# Fitting a nanobody to a DUF2116 zinc-ribbon protein

The site on this target, a DUF2116 family Zn-ribbon domain-containing protein from a Bacteroidales bacterium, poses a mixed chemical problem. Its strands and loops set aromatic rings among basic side chains and small polar groups. A binder has to cover the greasy surfaces while compensating any polar group that it takes out of water.

Target sequence: MYKPINPEHQNSHCLECGEPIYGRADKKFCNSGCRNSFHAHLRSEGRQKKHITLNLLAANYGILENLLRIQKTSCPMDSLLDMGFRPEYVTHTAEKRGRHTEYRCFDIAYYISAAKIFNLHRV

Starting nanobody (VHH): QVQLQESGGGLVQPGGSLRLSCAASGDISSLLNIGWYRQSPGKQRELVATILDDDSINHVYSVKGRFTISRENAKNAWYLQMNSLKPEDTGVYYCHAEFEDDTDSWGQGTQVTVSS

The predicted pose of the binder on its target:
């Protein structure tokens, strides 16, 4: 007696193309082509997320670097925000002896009080 | 309203030491930091060292280990102890105070000359 493909296996679908897959219960892809494409998409998404953050950090760095170039060691936060500064994007934070937290954007460090950054300097 | 007065500059030979003083008059209750800046001939004014209101200290790389900034509790006074002085340390040294209300104050400067 010849038995057709079990319909329950059609609930197992390829993670890349979405088509039904047949074979072992742990099979996740139709073939190596779908598996390779799936993993390539994941790597591309990861690269895009990292690129977005790095661009925001680079934009912050450019703003801070321009302030240092004109010998400004402090700036009101409202002015920084108008320049496109994103204060949530930093490369490092460190607590100093007292109540201040040192923020860093690569080799430029600063502090935040009330409504401004201050003590902007290279490390 | 806060005024700063530097003192302690002078002529010194290479390898020597000087101690600069900065005295503030007026209300410093909103002070964020005191900084020492220097301006060498033909160059822009540059930060040398800072001390925050919580006594945190930062030095630029070129003076780290040679200069020490400190605060005296006996009045509104700060010091820059400069050791192992080099000819490139020559310049006018300024004291600077920064406050929470976006105001700042500069001293008039004191000359430091390192020459044999």
């Amino acid at each position: 007696m010849y038995k057709p493909i079990n319909p329950e296996h059609q609930n197992s679908h390829c993670l890349e193309c979405g088509e039904p897959i047949y074979g072992r219960a742990d099979k996740k892809f139709c073939n190596s082509g779908c598996r390779n494409s799936f993993h390539a998409h994941l790597r591309s998404e990861g690269r895009q997320k990292k690129h977005i953050t790095l661009n925001l950090l680079a934009a912050n760095y450019g703003i801070l670097e321009n302030l240092l170039r004109i010998q400004k060691t402090s700036c009101p936060m409202d002015s920084l925000l108008d320049m496109g500064f994103r204060p949530e994007y930093v490369t490092h934070t460190a607590e100093k002896r007292g109540r201040h937290t040192e923020y860093r954007c690569f080799d430029i460090a600063y502090y935040i009080s009330a409504a401004k950054i201050f003590n902007l300097h290279r490390v | 309203q806060v005024q700063l007065q530097e003192s302690g500059g002078g002529l010194v030979q290479p390898g020597g030491s000087l101690r600069l003083s900065c005295a503030a008059s007026g209300d410093i209750s909103s002070l964020l930091n005191i900084g020492w800046y220097r301006q060498s001939p033909g160059k822009q004014r540059e930060l040398v060292a800072t001390i925050l209101d919580d006594d945190s200290i930062n030095h630029v790389y070129s003076v780290k280990g040679r200069f020490t900034i400190s605060r005296e509790n006996a009045k509104n006074a700060w010091y820059l102890q400069m050791n192992s002085l080099k000819p490139e340390d020559t310049g006018v040294y300024y004291c600077h105070a920064e406050f929470e209300d976006d105001t700042d104050s500069w001293g008039q400067g004191t000359q430091v000359t390192v020459s044999s």

All structures and binding effects described here are computed, and none has been measured. Each step applies one or more swaps to the incumbent, the best design so far. Residues are numbered sequentially along each chain, without an antibody numbering scheme.

## Step 1: L52I, N58L and E98K

Computed binding goes down when the binder takes L52I and N58L in CDR2 and E98K in CDR3. These swaps reshape a hydrophobic side chain, remove an amide and reverse a charge. Neither the starting design nor this variant can be placed reliably on the target, so contacts cannot explain the difference. The starting design remains the incumbent.

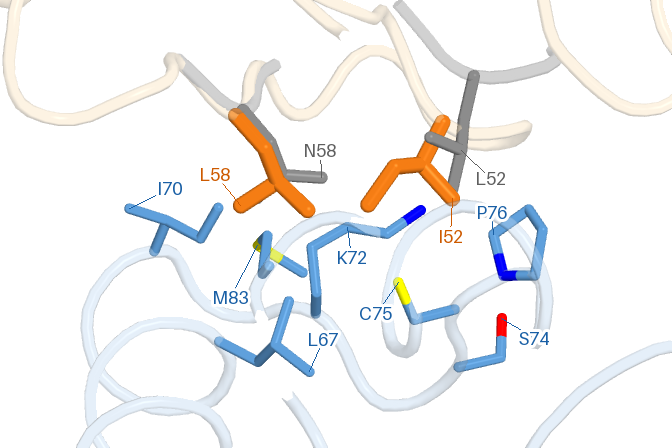
L52I and N58L, with the old binder laid onto the new pose, showing old side chains in gray, new ones in orange and target residues including I70, K72 and P76 in blue. Each close-up shows one of several predicted models, with close polar atoms joined by dashes; the text goes by what most predictions agree on, which may be fewer bonds.

## Step 2: I34L and S56T

With I34L in CDR1 and S56T in CDR2, the nanobody is predicted to bind more tightly, and both swaps are kept. A credible binding arrangement now emerges. Binder T56 rests against target K96, where its added methyl group may suit the lysine's hydrocarbon stem. Binder L34 has no consistent partner on the target, so any contribution is probably indirect. Neither swap can be credited alone.

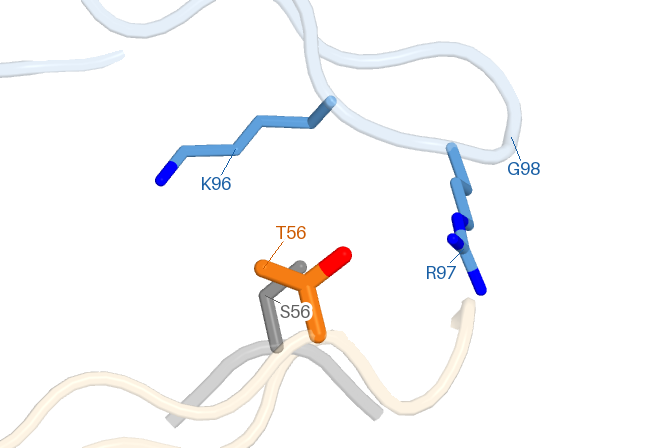
S56T beside target K96, R97 and G98.

## Step 3: L32F, D54P and D101F

One swap in each CDR, L32F, D54P and D101F, makes predicted affinity fall sharply. In the incumbent, binder L32 lies against target S113 and F118, binder D54 against target G98 and H100, and the backbone of binder D101 hydrogen-bonds to target K116. The variant has no dependable placement. Two bulky rings or proline's backbone restriction could be responsible, and all three swaps are dropped.

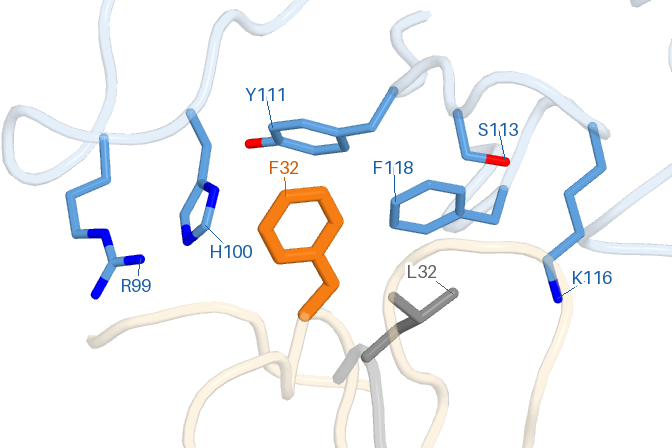
L32F among target residues including S113, K116 and F118.

## Step 4: D54Q and D102Y

D54Q in CDR2 and D102Y in CDR3 are predicted to destabilize the complex severely. Beforehand, binder D54 nestles against target G98 and H100, while binder D102 only grazes target P76 and K116. Afterwards the binding arrangement is uncertain. Both swaps trade a short acid for a larger neutral group, so size and charge are both suspects. The incumbent stands.

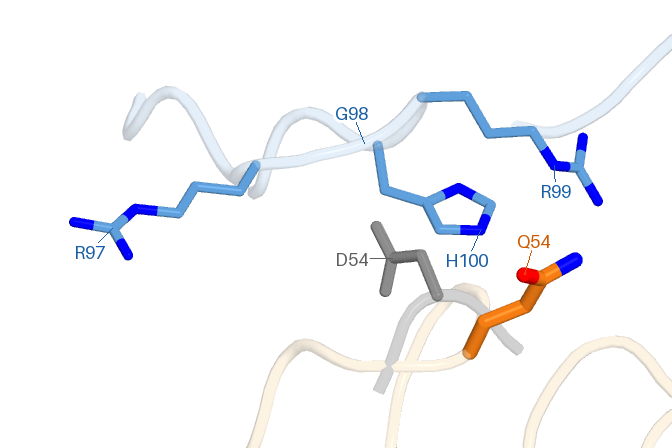
D54Q near target R97, G98, R99 and H100, with the variant laid onto the earlier design's pose.

## Step 5: T50S and L52I

The CDR2 swaps T50S and L52I leave computed binding about level and are not adopted. Binder T50 leans on target N119, whereas serine hydrogen-bonds to it. At binder position 52, isoleucine keeps target Y111 but exchanges H100 for F118 and N119. Other contacts shuffle too, including those to target Q71, and the gains and losses appear to cancel.

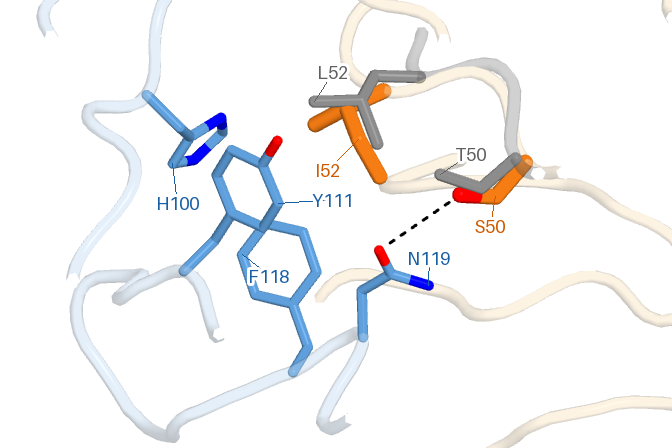
L52I and T50S with target H100, Y111, F118 and N119.

## Step 6: D101I

Predicted affinity rises sharply with the single CDR3 swap D101I, which joins the incumbent. The backbone of binder D101 hydrogen-bonds to target K116, yet the isoleucine makes no lasting contact. The gains lie elsewhere: binder L32 now reaches target K116, and binder E100 meets target A114 and hydrogen-bonds to its backbone. A hydrogen bond from binder R45 to target Q71 is lost. The benefit therefore looks indirect, perhaps because a β-branched, uncharged residue helps this acidic loop adopt a better shape.

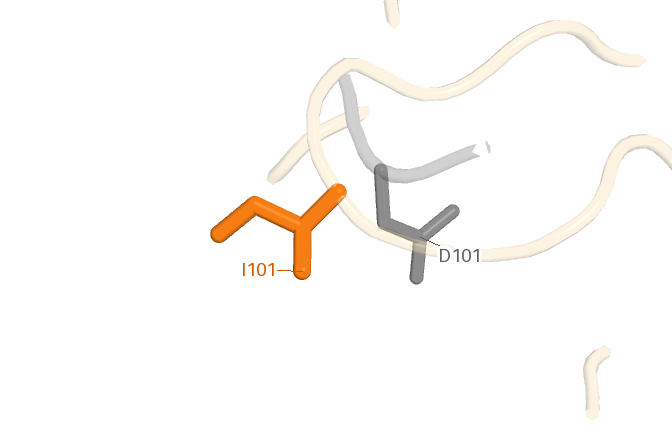
D101I, with no target residue close enough to be drawn.

## Step 7: E98D

Shortening a CDR3 acid with E98D leaves predicted affinity essentially unchanged. Binder E98 hydrogen-bonds to target T73 and S74, rests on S74 and forms a salt bridge with target K116. Aspartate retains the S74 hydrogen bond and the salt bridge, suggesting that glutamate's extra reach is dispensable. The incumbent keeps its glutamate.

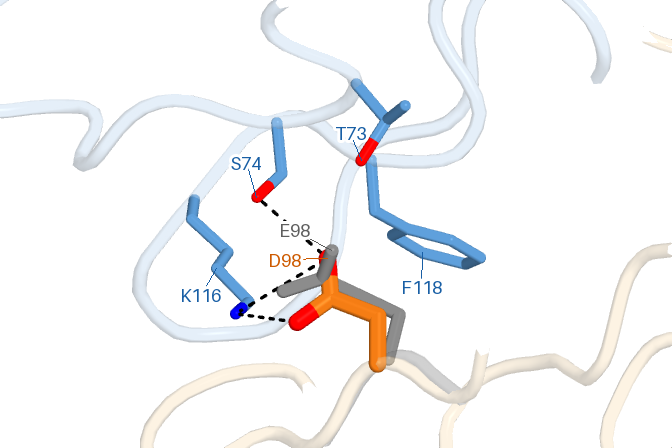
E98D with target T73, S74, K116 and F118.

## Step 8: E98I

The modelled interface deteriorates with E98I, and the swap is discarded. Isoleucine touches target S74 and F118 but cannot reproduce the acid's hydrogen bonds or its bridge to target K116. Elsewhere, new hydrogen bonds to target T73 and N119 come with lost ones to R97 and Y111. Read alongside step 7, this suggests that the carboxylate matters more here than hydrophobic contact.

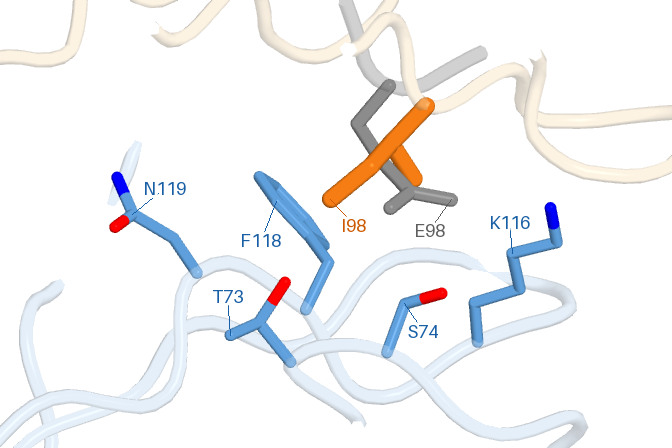
E98I among target residues including S74, K116 and F118.

## Step 9: D54I, D55V and D104E

A variant carrying D54I and D55V in CDR2 and D104E in CDR3 is predicted to bind more weakly. Binder D54 fits against target G98 and H100 and hydrogen-bonds to the R99 backbone, while binder D55 brushes target R97. Neither hydrophobic replacement holds a contact, and binder D53 loses its salt bridge to target R99. Binder E104 turns a marginal contact with target T73 into a hydrogen bond, apparently too little compensation. The incumbent is retained.

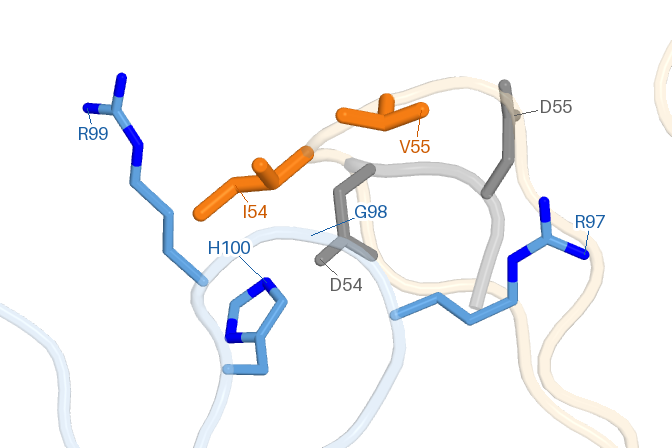
D54I and D55V beside target R97, G98, R99 and H100.

## Step 10: L32V

Computed binding goes down steeply with L32V in CDR1, so leucine stays. Binder L32 spans target S113, K116 and F118, whereas the shorter valine reaches only F118. Hydrogen bonds rearrange as well: some form in CDR3, but binder E98 loses its bond to target S74. Leucine's length seems to help seat the neighboring loop.

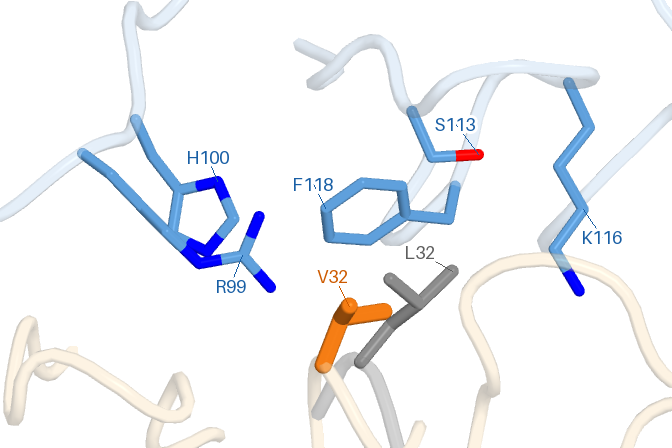
L32V with target residues including S113, K116 and F118.

## Step 11: N33S, D55G and N58E

Combining N33S in CDR1 with D55G and N58E in CDR2 makes little difference to computed binding. Binder S33 stays against target F118 and turns the contact with target N119 into a hydrogen bond. Binder G55 gives up a glancing contact with target R97. Binder E58 preserves the hydrogen bond to target Y111 and adds a salt bridge to target K96, but it also approaches target E102, whose repulsion may offset the gain. None of the swaps is carried forward from here.

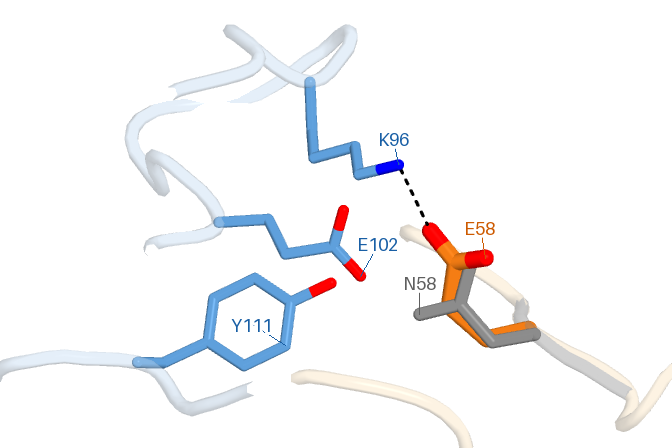
N58E with target K96, E102 and Y111.

## Step 12: D54W, D55Y and D104L

The modelled interface deteriorates badly under D54W and D55Y in CDR2 and D104L in CDR3. Binder Y55 gains contact along target R97 and G98, but binder W54 loses aspartate's hold on that loop, and binder D53 again loses its bridge to target R99. Binder L104 only skims target T73 and S74. As in step 9, the basic loop may prefer small acids, although no swap is isolated. The incumbent is unchanged.

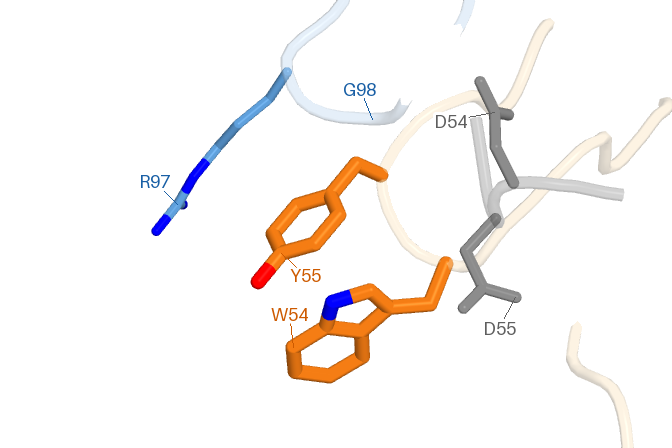
D54W and D55Y near target R97 and G98, with the old binder laid onto the new pose.

## Step 13: L32F

On its own, the CDR1 swap L32F is predicted to destabilize the complex greatly and is rejected. Leucine's fit across target S113, K116 and F118 gives way to a binder with no reliable placement. The rigid ring is probably too bulky for this space, and it may have been enough to cause the result in step 3.

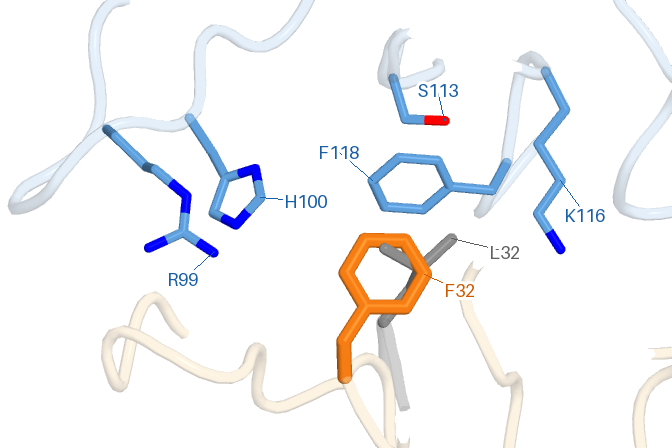
L32F beside target residues including H100, S113, K116 and F118.

## Step 14: N58E, E98D and D102N

With N58E in CDR2 and E98D and D102N in CDR3, computed binding goes up, giving a new incumbent. Binder E58 again keeps target Y111 and bridges to K96, close to target E102. Binder D98 lets go of target T73 but holds S74 and K116. Binder N102 loses a faint contact with target K116, while binder N33 gains a hydrogen bond to target N119.

D102N is the only swap not seen before, so it is tempting to credit it. However, it is never tested alone, and N58E has different companions in step 11. The gain belongs to the combination.

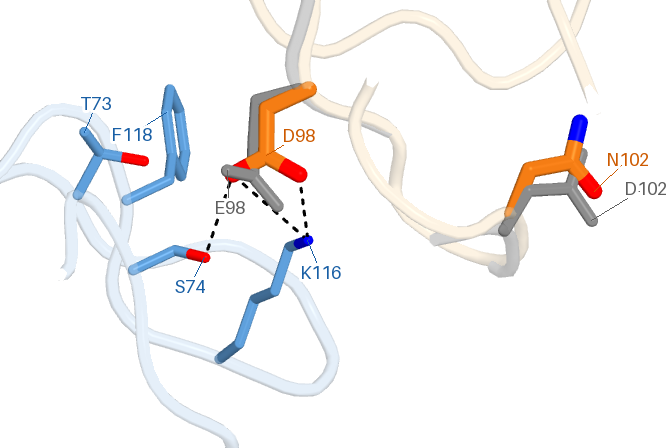
E98D and D102N with target T73, S74, K116 and F118.

## Step 15: E100Y

The CDR3 swap E100Y yields a nanobody predicted to bind far more weakly. Binder E100 hydrogen-bonds to target S113 and to the backbone of target A114 and A115. With tyrosine, no clear binding arrangement remains. A carboxylate can accept several hydrogen bonds at once, a role that a bulky phenol probably cannot fill. Glutamate stays.

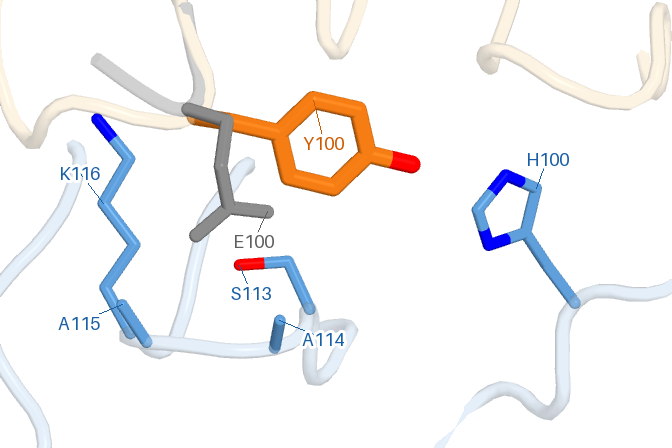
E100Y near target S113, A114 and A115, with the variant laid onto the earlier design's pose.

## Step 16: L32Q

Predicted affinity falls with L32Q in CDR1, and the swap is set aside. Glutamine keeps target F118 but loses S113 and K116, and binder E100 loses hydrogen bonds to target S113 and A114. New bonds to target Q71 and T73 apparently do not compensate. Together with valine and phenylalanine, this suggests that the position needs both leucine's shape and its nonpolar character.

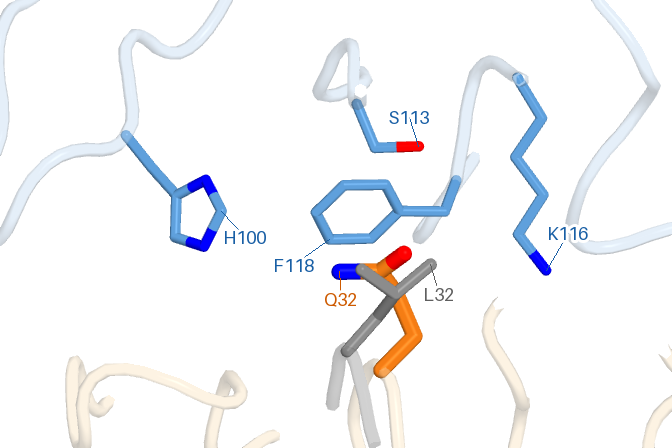
L32Q with target H100, S113, K116 and F118.

## Step 17: N33S and I101D

Pairing N33S in CDR1 with I101D in CDR3 sends computed binding sharply down, so the incumbent holds. Binder S33 keeps target F118 but lacks asparagine's hydrogen bond to N119. Neither residue at binder position 101 contacts the target consistently, yet binder E100 loses its bonds to target S113 and A114. This echoes step 6 in reverse and points to an indirect effect of I101D, though N33S may contribute.

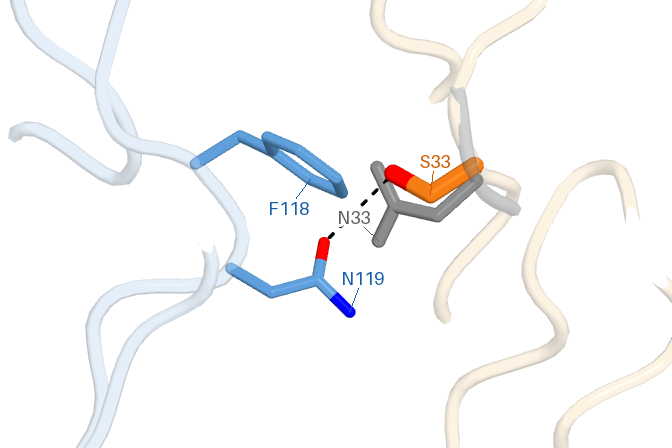
N33S beside target F118 and N119.

## The resulting design

The best design overall is the incumbent from step 14, carrying I34L, S56T, N58E, E98D, D101I and D102N. It is predicted to bind far more tightly than the start, with moderate confidence in the modelled interface.

Final sequence: QVQLQESGGGLVQPGGSLRLSCAASGDISSLLNLGWYRQSPGKQRELVATILDDDTIEHVYSVKGRFTISRENAKNAWYLQMNSLKPEDTGVYYCHADFEINTDSWGQGTQVTVSS

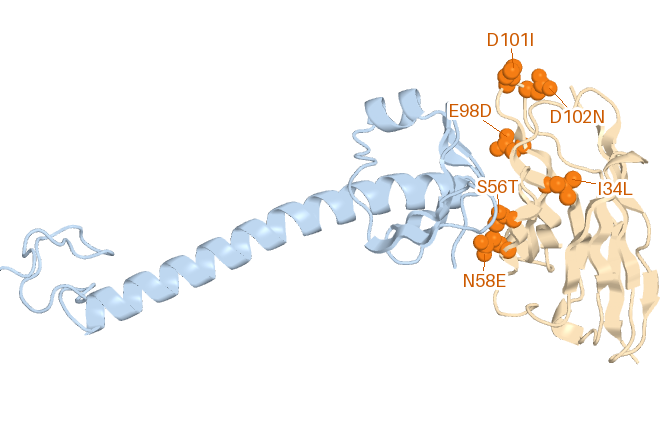
The whole final complex, with the target pale blue, the binder pale orange and side chains that differ from the start as orange spheres.

## What this target wants from a binder

The predictions favor a hydrophobic center with well-placed acids around it. Binder L32 covers target S113, K116 and F118, while binder L52 meets target H100, Y111 and F118. Binder N33 and T50 engage target N119, and framework residues Y37, Q44, L47 and W106 extend the interface over target Q71, T73 and H121.

Among the acids, the models favor glutamate at binder position 100 for the target's S113–A115 loop, and either aspartate or glutamate at binder position 98 for target S74 and K116. Binder D54 appears to suit the target's G98–H100 loop, and binder T56 and E58 its K96, although that evidence comes from combined swaps. Isoleucine is strongly preferred to aspartate at binder position 101, despite making no lasting contact.

On the binder, the predictions argue against a smaller, aromatic or polar replacement for L32, against trading the acids at 98 and 100 for hydrophobic or aromatic groups, and, less certainly, against replacing D54.